# Fitting a nanobody to a nuclear transport factor 2 family protein

This site on a nuclear transport factor 2 family protein from Glutamicibacter posed a problem of mixed chemistry. Its helices set leucine and phenylalanine beside glutamate, glutamine and lysine, while a neighbouring strand offered backbone hydrogen bonds. A binder had to cover the nonpolar surface without leaving buried polar groups unpaired. All structures and binding outcomes here were predicted by computation, and none came from an experiment.

Target sequence: MQVDIPGNCGNAPRHQIIIGIIEALHAKDLQALHERCAEDVRWEIAGSGKITGFEAIAQWAKSGTPTDSLKFSSVLTHGKEGSVDGICTDDSGASTHFSHVFQFASAGKNAKLKAVRSYFIPAAS

Starting nanobody: QVQLVESGGGLVQAGGSLRLSCAASGSIFSIYVTGWYRQAPGKQRELVATIFSDGDTFYADSVKGRFTISRDNAKNTVYLQMNSLKPEDTAVYYCRHVNFYGNTDVAYWGQGTQVTVSS

Folding the sequences together gives this model.
Amino acid sequence: MQVDIPGNCGNAPRHQIIIGIIEALHAKDLQALHERCAEDVRWEIAGSGKITGFEAIAQWAKSGTPTDSLKFSSVLTHGKEGSVDGICTDDSGASTHFSHVFQFASAGKNAKLKAVRSYFIPAAS
Amino acid sequence: QVQLVESGGGLVQAGGSLRLSCAASGSIFSIYVTGWYRQAPGKQRELVATIFSDGDTFYADSVKGRFTISRDNAKNTVYLQMNSLKPEDTAVYYCRHVNFYGNTDVAYWGQGTQVTVSS
Repeated sequence: MQVDIPGNCGNAPRHQIIIGIIEALHAKDLQALHERCAEDVRWEIAGSGKITGFEAIAQWAKSGTPTDSLKFSSVLTHGKEGSVDGICTDDSGASTHFSHVFQFASAGKNAKLKAVRSYFIPAAS
Repeated sequence: QVQLVESGGGLVQAGGSLRLSCAASGSIFSIYVTGWYRQAPGKQRELVATIFSDGDTFYADSVKGRFTISRDNAKNTVYLQMNSLKPEDTAVYYCRHVNFYGNTDVAYWGQGTQVTVSS
């Protein structure tokens, strides 16, 4: 999986944390996801559904098509919150625009992920 | 509705083994995940092991190499083989089953089974 991160992403730890969560999701890196998630973490997929807890998120990650490339456009953080957007391309060549909004348990760098709200919009083929 | 019945708990000396069983009945979907959790007195419940719908497994670091999760689909039963038991493994062990409805999930818990490891 090829990953592109904007060159102007700061060295702030929270930027690397939210990028890392999305990288782990696409790479199906269950250990990395488990390390970051609170026990009661909730992942909402806008227009589709909600999944709760590490095991459900891990199962969802495993069921996704393999990702060939993951390109981030914006990475933003403030307080307990953060967001990323970009485009990913799967192994069939299909592209999807994404946006993820993150909420952490606290503003500290070791805070666990409490919630994510994700938006996925297929790109024209 | 899914009903879960755990069994196989008990008292064992350190270094011993136990095998827990979690028998599931009811509306079991084609995509589901089963896991084992444990809760010691005064501590938060923690994930021990998971078996995913494709048969892949995940283990907490504290039990890797000692515990093995497995599934018998014909019996709708998930097992936890616990070897080289330590006093710190003493806890109530709970089975958790998660059914998936597209991108939505419903979780069910068993009643728990006590495991006590004496030194």

Residues were numbered sequentially along each chain, without an antibody numbering scheme. All substitutions were in the binder, and each mutant was compared with the parent sequence, meaning the best design up to that point.

## 1. S53T+D54T

S53T+D54T was a far poorer predicted binder. In the parent sequence, CDR2 residue Ser53 hydrogen-bonded to target Gln59, and Asp54 formed a salt bridge with target Lys62. The mutant could not be placed reliably, perhaps because threonine lacked the charge to pair with that lysine.

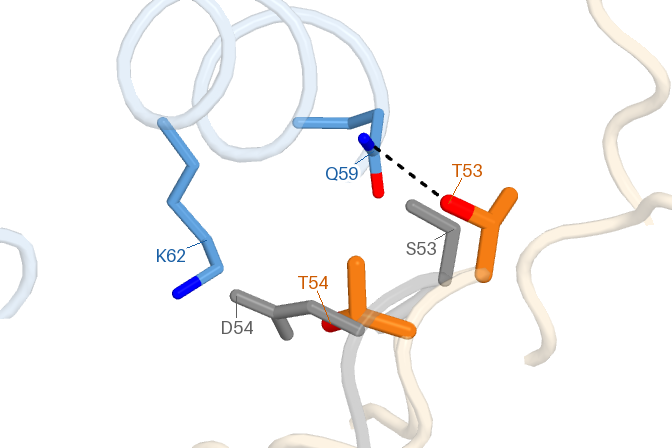
S53T+D54T beside target Gln59 and Lys62, with old side chains gray, new ones orange and target residues blue. Here and below, any dashes link polar atoms that lie close in one sampled model; some don't hold up in repeat predictions, and the text doesn't count them.

## 2. F58L+R96Y

Computed binding fell steeply with F58L+R96Y, and no dependable complex emerged. Phe58 in CDR2 had covered target Leu30, Gln31, His34 and Phe54, while Arg96 in CDR3 had formed a salt bridge with target Glu55. Either the smaller leucine or the missing positive charge could have been responsible.

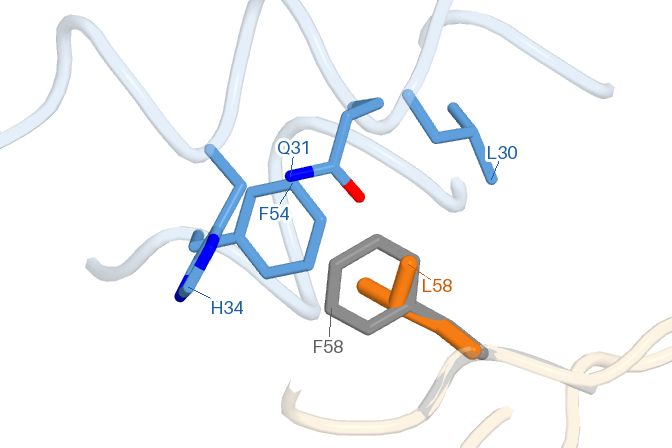
F58L laid onto the parent's pose, near target Leu30, Gln31, His34 and Phe54.

## 3. R96N+D105F

R96N+D105F made a much poorer predicted binder, with no settled orientation. Asparagine could not reproduce the charge pairing of binder Arg96 with target Glu55. Asp105 in CDR3 had rested against target Ile51 and Ala56 and hydrogen-bonded to the Thr52 backbone, a bond beyond the chemistry of a phenyl ring.

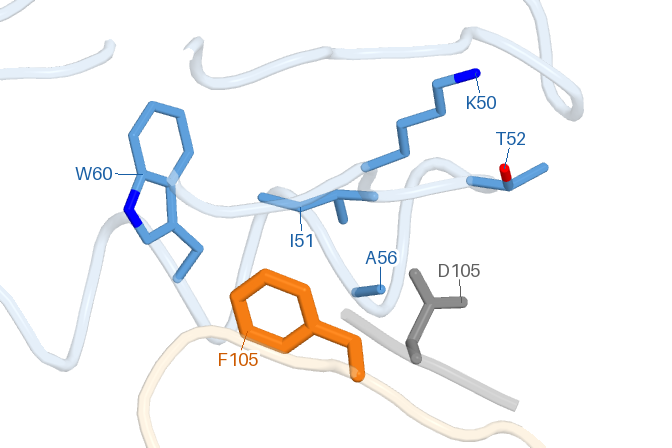
D105F with target Lys50, Ile51, Thr52, Ala56 and Trp60.

## 4. F58T+T104W

With F58T+T104W, computed binding went far down and the binder's placement became uncertain. The Phe58 ring was removed from the target patch around Leu30 and Phe54, while tryptophan added bulk where CDR3 Thr104 had only grazed the target strand. Lost coverage and new crowding were both plausible causes.

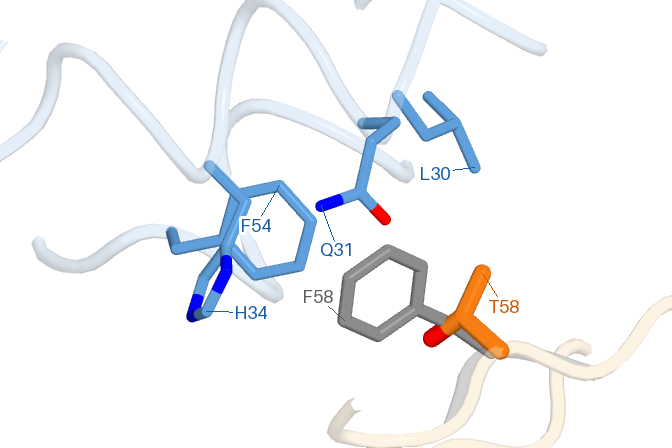
F58T superimposed on the parent's pose, with target Leu30, Gln31, His34 and Phe54.

## 5. V33I+V98P

The V33I+V98P mutant was a far poorer predicted binder and gave no trustworthy pose. Val33 in CDR1 had lain against target Glu55 and Gln59, and Val98 in CDR3 had just reached target Ala56. Isoleucine may have crowded the helix, or proline may have distorted CDR3.

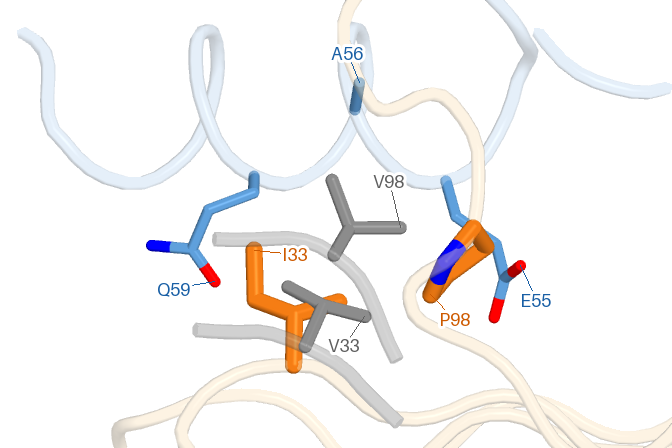
V33I+V98P laid onto the parent's pose, beside target Glu55, Ala56 and Gln59.

## 6. G35I+D54T

G35I+D54T sharply lowered computed binding, leaving the complex unresolved. Gly35 in CDR1 had sat at the fringe of target Glu55, where a branched side chain might not fit. As in the first mutant, binder Thr54 also lacked the charge that had complemented target Lys62, although neither mutant isolated that effect.

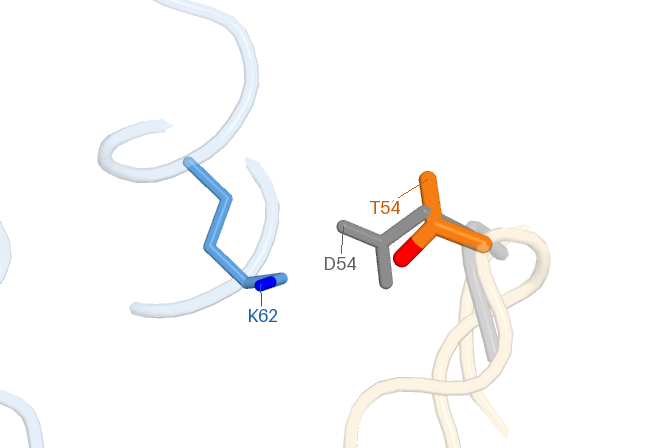
D54T overlaid on the parent's pose, next to target Lys62.

## 7. T50K+D105T

A much poorer predicted binder came from T50K+D105T. Thr50 in CDR2 had touched and hydrogen-bonded to target Glu55, and binder Asp105 had bonded to the target Thr52 backbone. Lysine complements glutamate in charge but may have been too long here. Without a reliable pose, the two substitutions could not be judged separately.

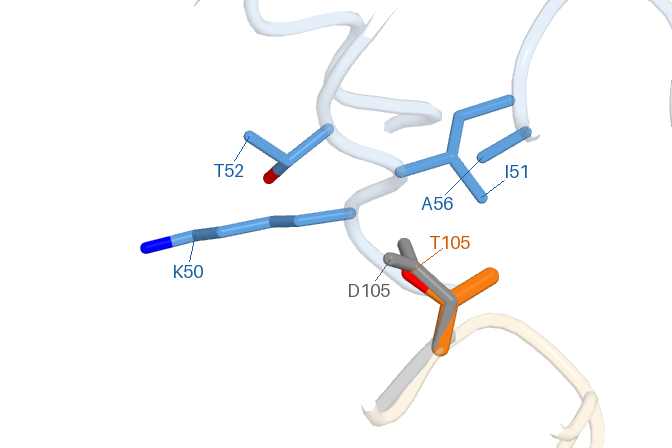
D105T on the parent's pose, with target Lys50, Ile51, Thr52 and Ala56.

## 8. F52V+F100S

Computed binding dropped heavily for F52V+F100S, which found no convincing fit. Phe52 in CDR2 had spanned target Leu30, Ala58, Gln59 and Lys62, and Phe100 in CDR3 had covered target Ala56 and Gln59. The smaller replacements probably left much of this helical face uncovered. The starting nanobody remained the parent sequence.

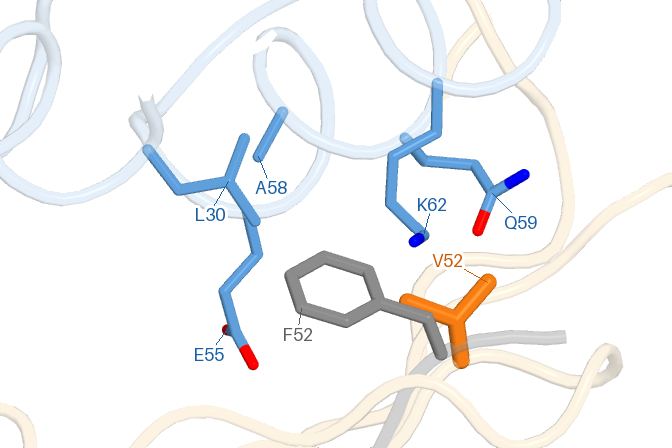
F52V laid onto the parent's pose, among target Leu30, Glu55, Ala58, Gln59 and Lys62.

## 9. T34K+D105N

T34K+D105N was a better predicted binder and became the parent sequence. In CDR1, Thr34 had brushed target Glu55, whereas Lys34 made no consistent contact. Binder Asn105 kept the hydrogen bond to the target Thr52 backbone, though its packing against Ile51 and Ala56 was absent in this model. Binder Val98 gained packing on target Glu55 as framework Leu47 and CDR2 Thr50 lost theirs, and CDR3 Asn103 no longer packed against target Ser48.

These contacts did not clearly explain the gain. Both substitutions made the binder more positive, which may have suited the neighbourhood of target Glu55.

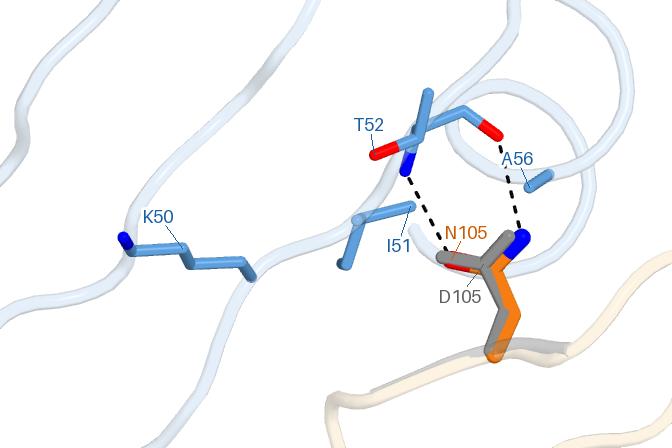
D105N beside target Lys50, Ile51, Thr52 and Ala56.

## 10. V98I+N103Y

Computed binding went up with V98I+N103Y, and both substitutions were carried forward. Binder Ile98 leaned on target Glu55 as valine had. Binder Tyr103 gave up the asparagine's hydrogen bond to target Ser48 but preserved the backbone pairing with Lys50, and spread its packing from target Ile45 to Ser48, Gly49 and Trp60 as well. Binder Leu47 and Thr50 regained packing against target Glu55, while Val33 lost it. Broader coverage by the ring was a likely contributor, though it was not tested alone.

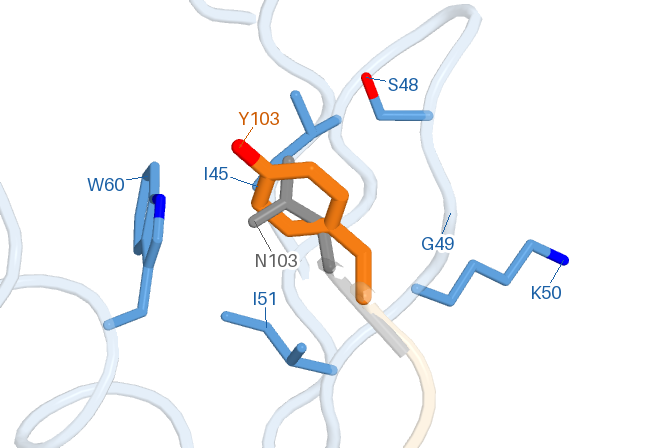
N103Y with target Ile45, Ser48, Gly49, Lys50, Ile51 and Trp60.

## 11. R96H+F100R

R96H+F100R proved a far poorer predicted binder. Binder His96 offered target Glu55 a hydrogen bond in place of the salt bridge. Binder Arg100 only skimmed target Ile51, Ala56 and Trp60, where phenylalanine had sat against Ala56 and Gln59. New packing elsewhere, including binder Tyr103 against target Ile51, apparently could not compensate.

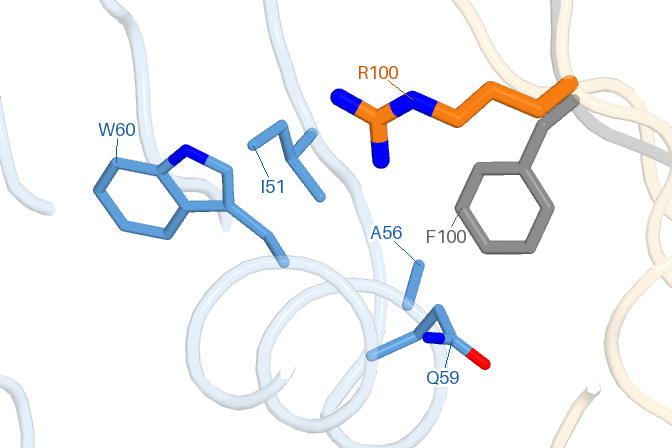
F100R near target Ile51, Ala56, Gln59 and Trp60.

## 12. S53T+D54E

S53T+D54E brought computed binding down. Binder Thr53 retained the hydrogen bonds to target Gln59 and added packing there. Binder Glu54 also bonded to Gln59, but the salt bridge to target Lys62 disappeared, as did the packing of binder Asp56 against that lysine. This suggested that the acid's reach mattered as well as its charge. The parent sequence was kept.

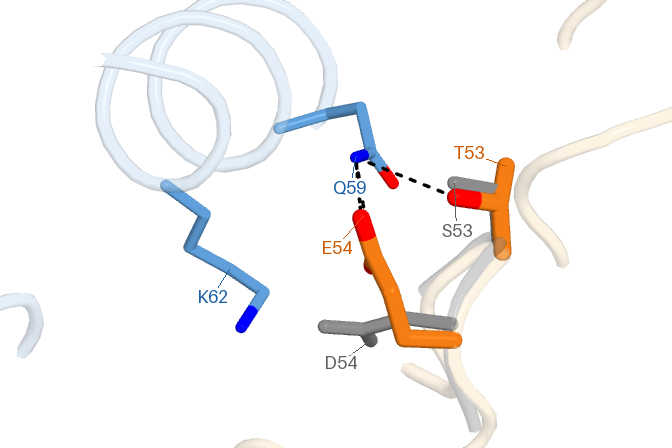
S53T+D54E with target Gln59 and Lys62.

## 13. F29S+T104R

F29S+T104R gave a better predicted binder, which took over as the parent sequence. Neither side chain at CDR1 position 29 steadily engaged the target. Binder Thr104 had grazed target Lys50, and Arg104 touched Lys50 and Ile51 only lightly. Around target Glu55, binder Arg96 gained packing, Leu47 lost packing and Thr50 lost its hydrogen bond. Binder Tyr103 also slipped away from target Trp60. The contacts offered no clear reason for the improvement.

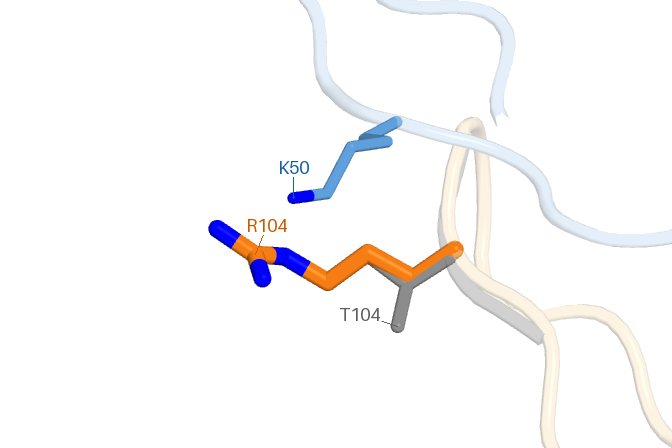
T104R next to target Lys50.

## 14. R96A+R104W

Computed binding went down sharply with R96A+R104W, and no reliable arrangement was found. Alanine removed the binder side chain that had both lain against target Glu55 and paired with its charge. Tryptophan at binder position 104 may also have crowded the target strand.

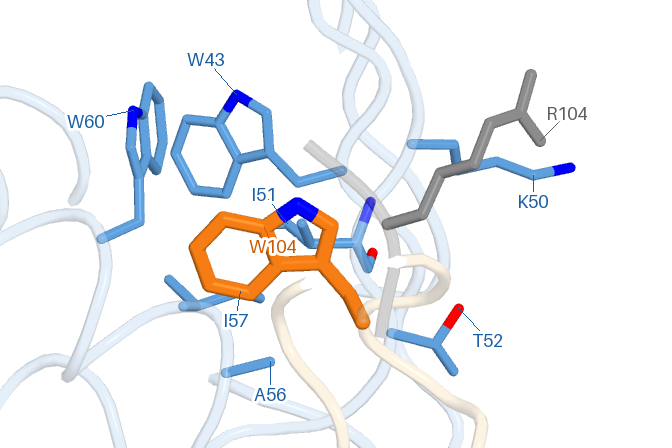
R104W on the parent's pose, with target Trp43, Lys50, Ile51, Thr52, Ala56, Ile57 and Trp60.

## 15. F52H+D56Q

F52H+D56Q was a much poorer predicted binder, of uncertain placement, and was not kept. Histidine put a more polar ring where binder Phe52 had covered target Leu30, Ala58, Gln59 and Lys62. Glutamine removed the charge with which CDR2 Asp56 had paired with that lysine. Either change could have loosened the loop's hold.

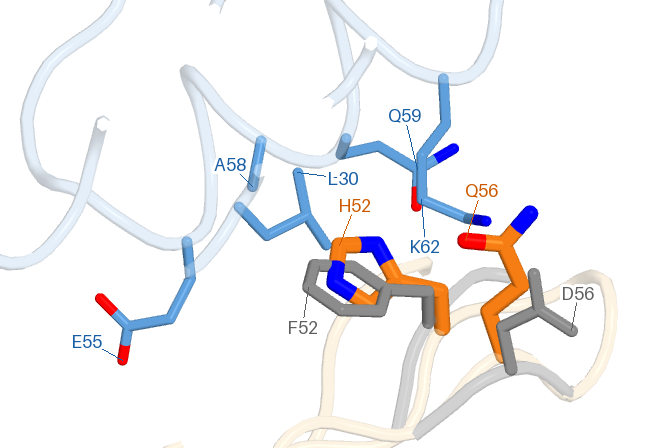
F52H+D56Q overlaid on the parent's pose, among target Leu30, Glu55, Ala58, Gln59 and Lys62.

## The resulting design

The best design was mutant 13, carrying F29S+T34K+V98I+N103Y+T104R+D105N. It was a far better predicted binder than the starting nanobody. Its confidently modelled interface included a salt bridge from framework Arg45 to target Glu39, and showed binder Asn105 against target Ile51 and Ala56.

Final sequence: QVQLVESGGGLVQAGGSLRLSCAASGSISSIYVKGWYRQAPGKQRELVATIFSDGDTFYADSVKGRFTISRDNAKNTVYLQMNSLKPEDTAVYYCRHINFYGYRNVAYWGQGTQVTVSS

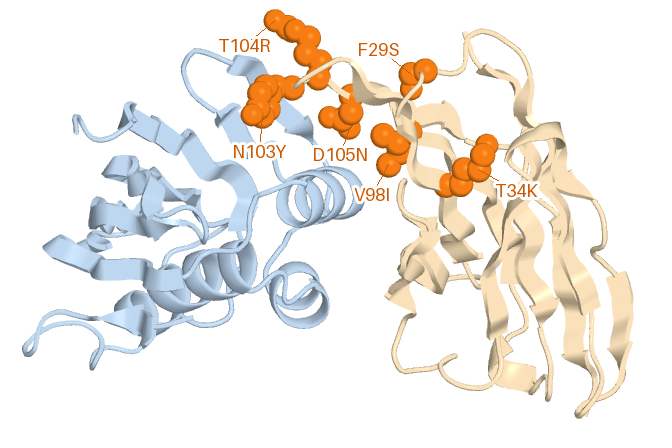
The whole final complex, with the target pale blue, the binder pale orange and side chains that differ from the start as orange spheres.

## What this target wanted from a binder

Because substitutions came in pairs, preferences at single positions remained inferences. The predictions favored aromatic coverage of the target helices by binder Phe52, Phe58 and Phe100. They also favored matched polar partners: binder Arg96 and Tyr37 for target Glu55, binder Asp54 and Asp56 for target Lys62, and binder Ser53 for target Gln59. Along the target strand, they favored a broad tyrosine at binder position 103 and a neutral asparagine at 105, with hydrogen bonds to the target backbone preserved.

The changes to avoid, by these predictions, were replacing Arg96, shrinking the interface phenylalanines or making them polar, neutralizing the CDR2 aspartates and lengthening Asp54. Added bulk at binder positions 33, 35 or 50, proline at 98 and tryptophan at 104 also appeared only in far poorer predicted binders.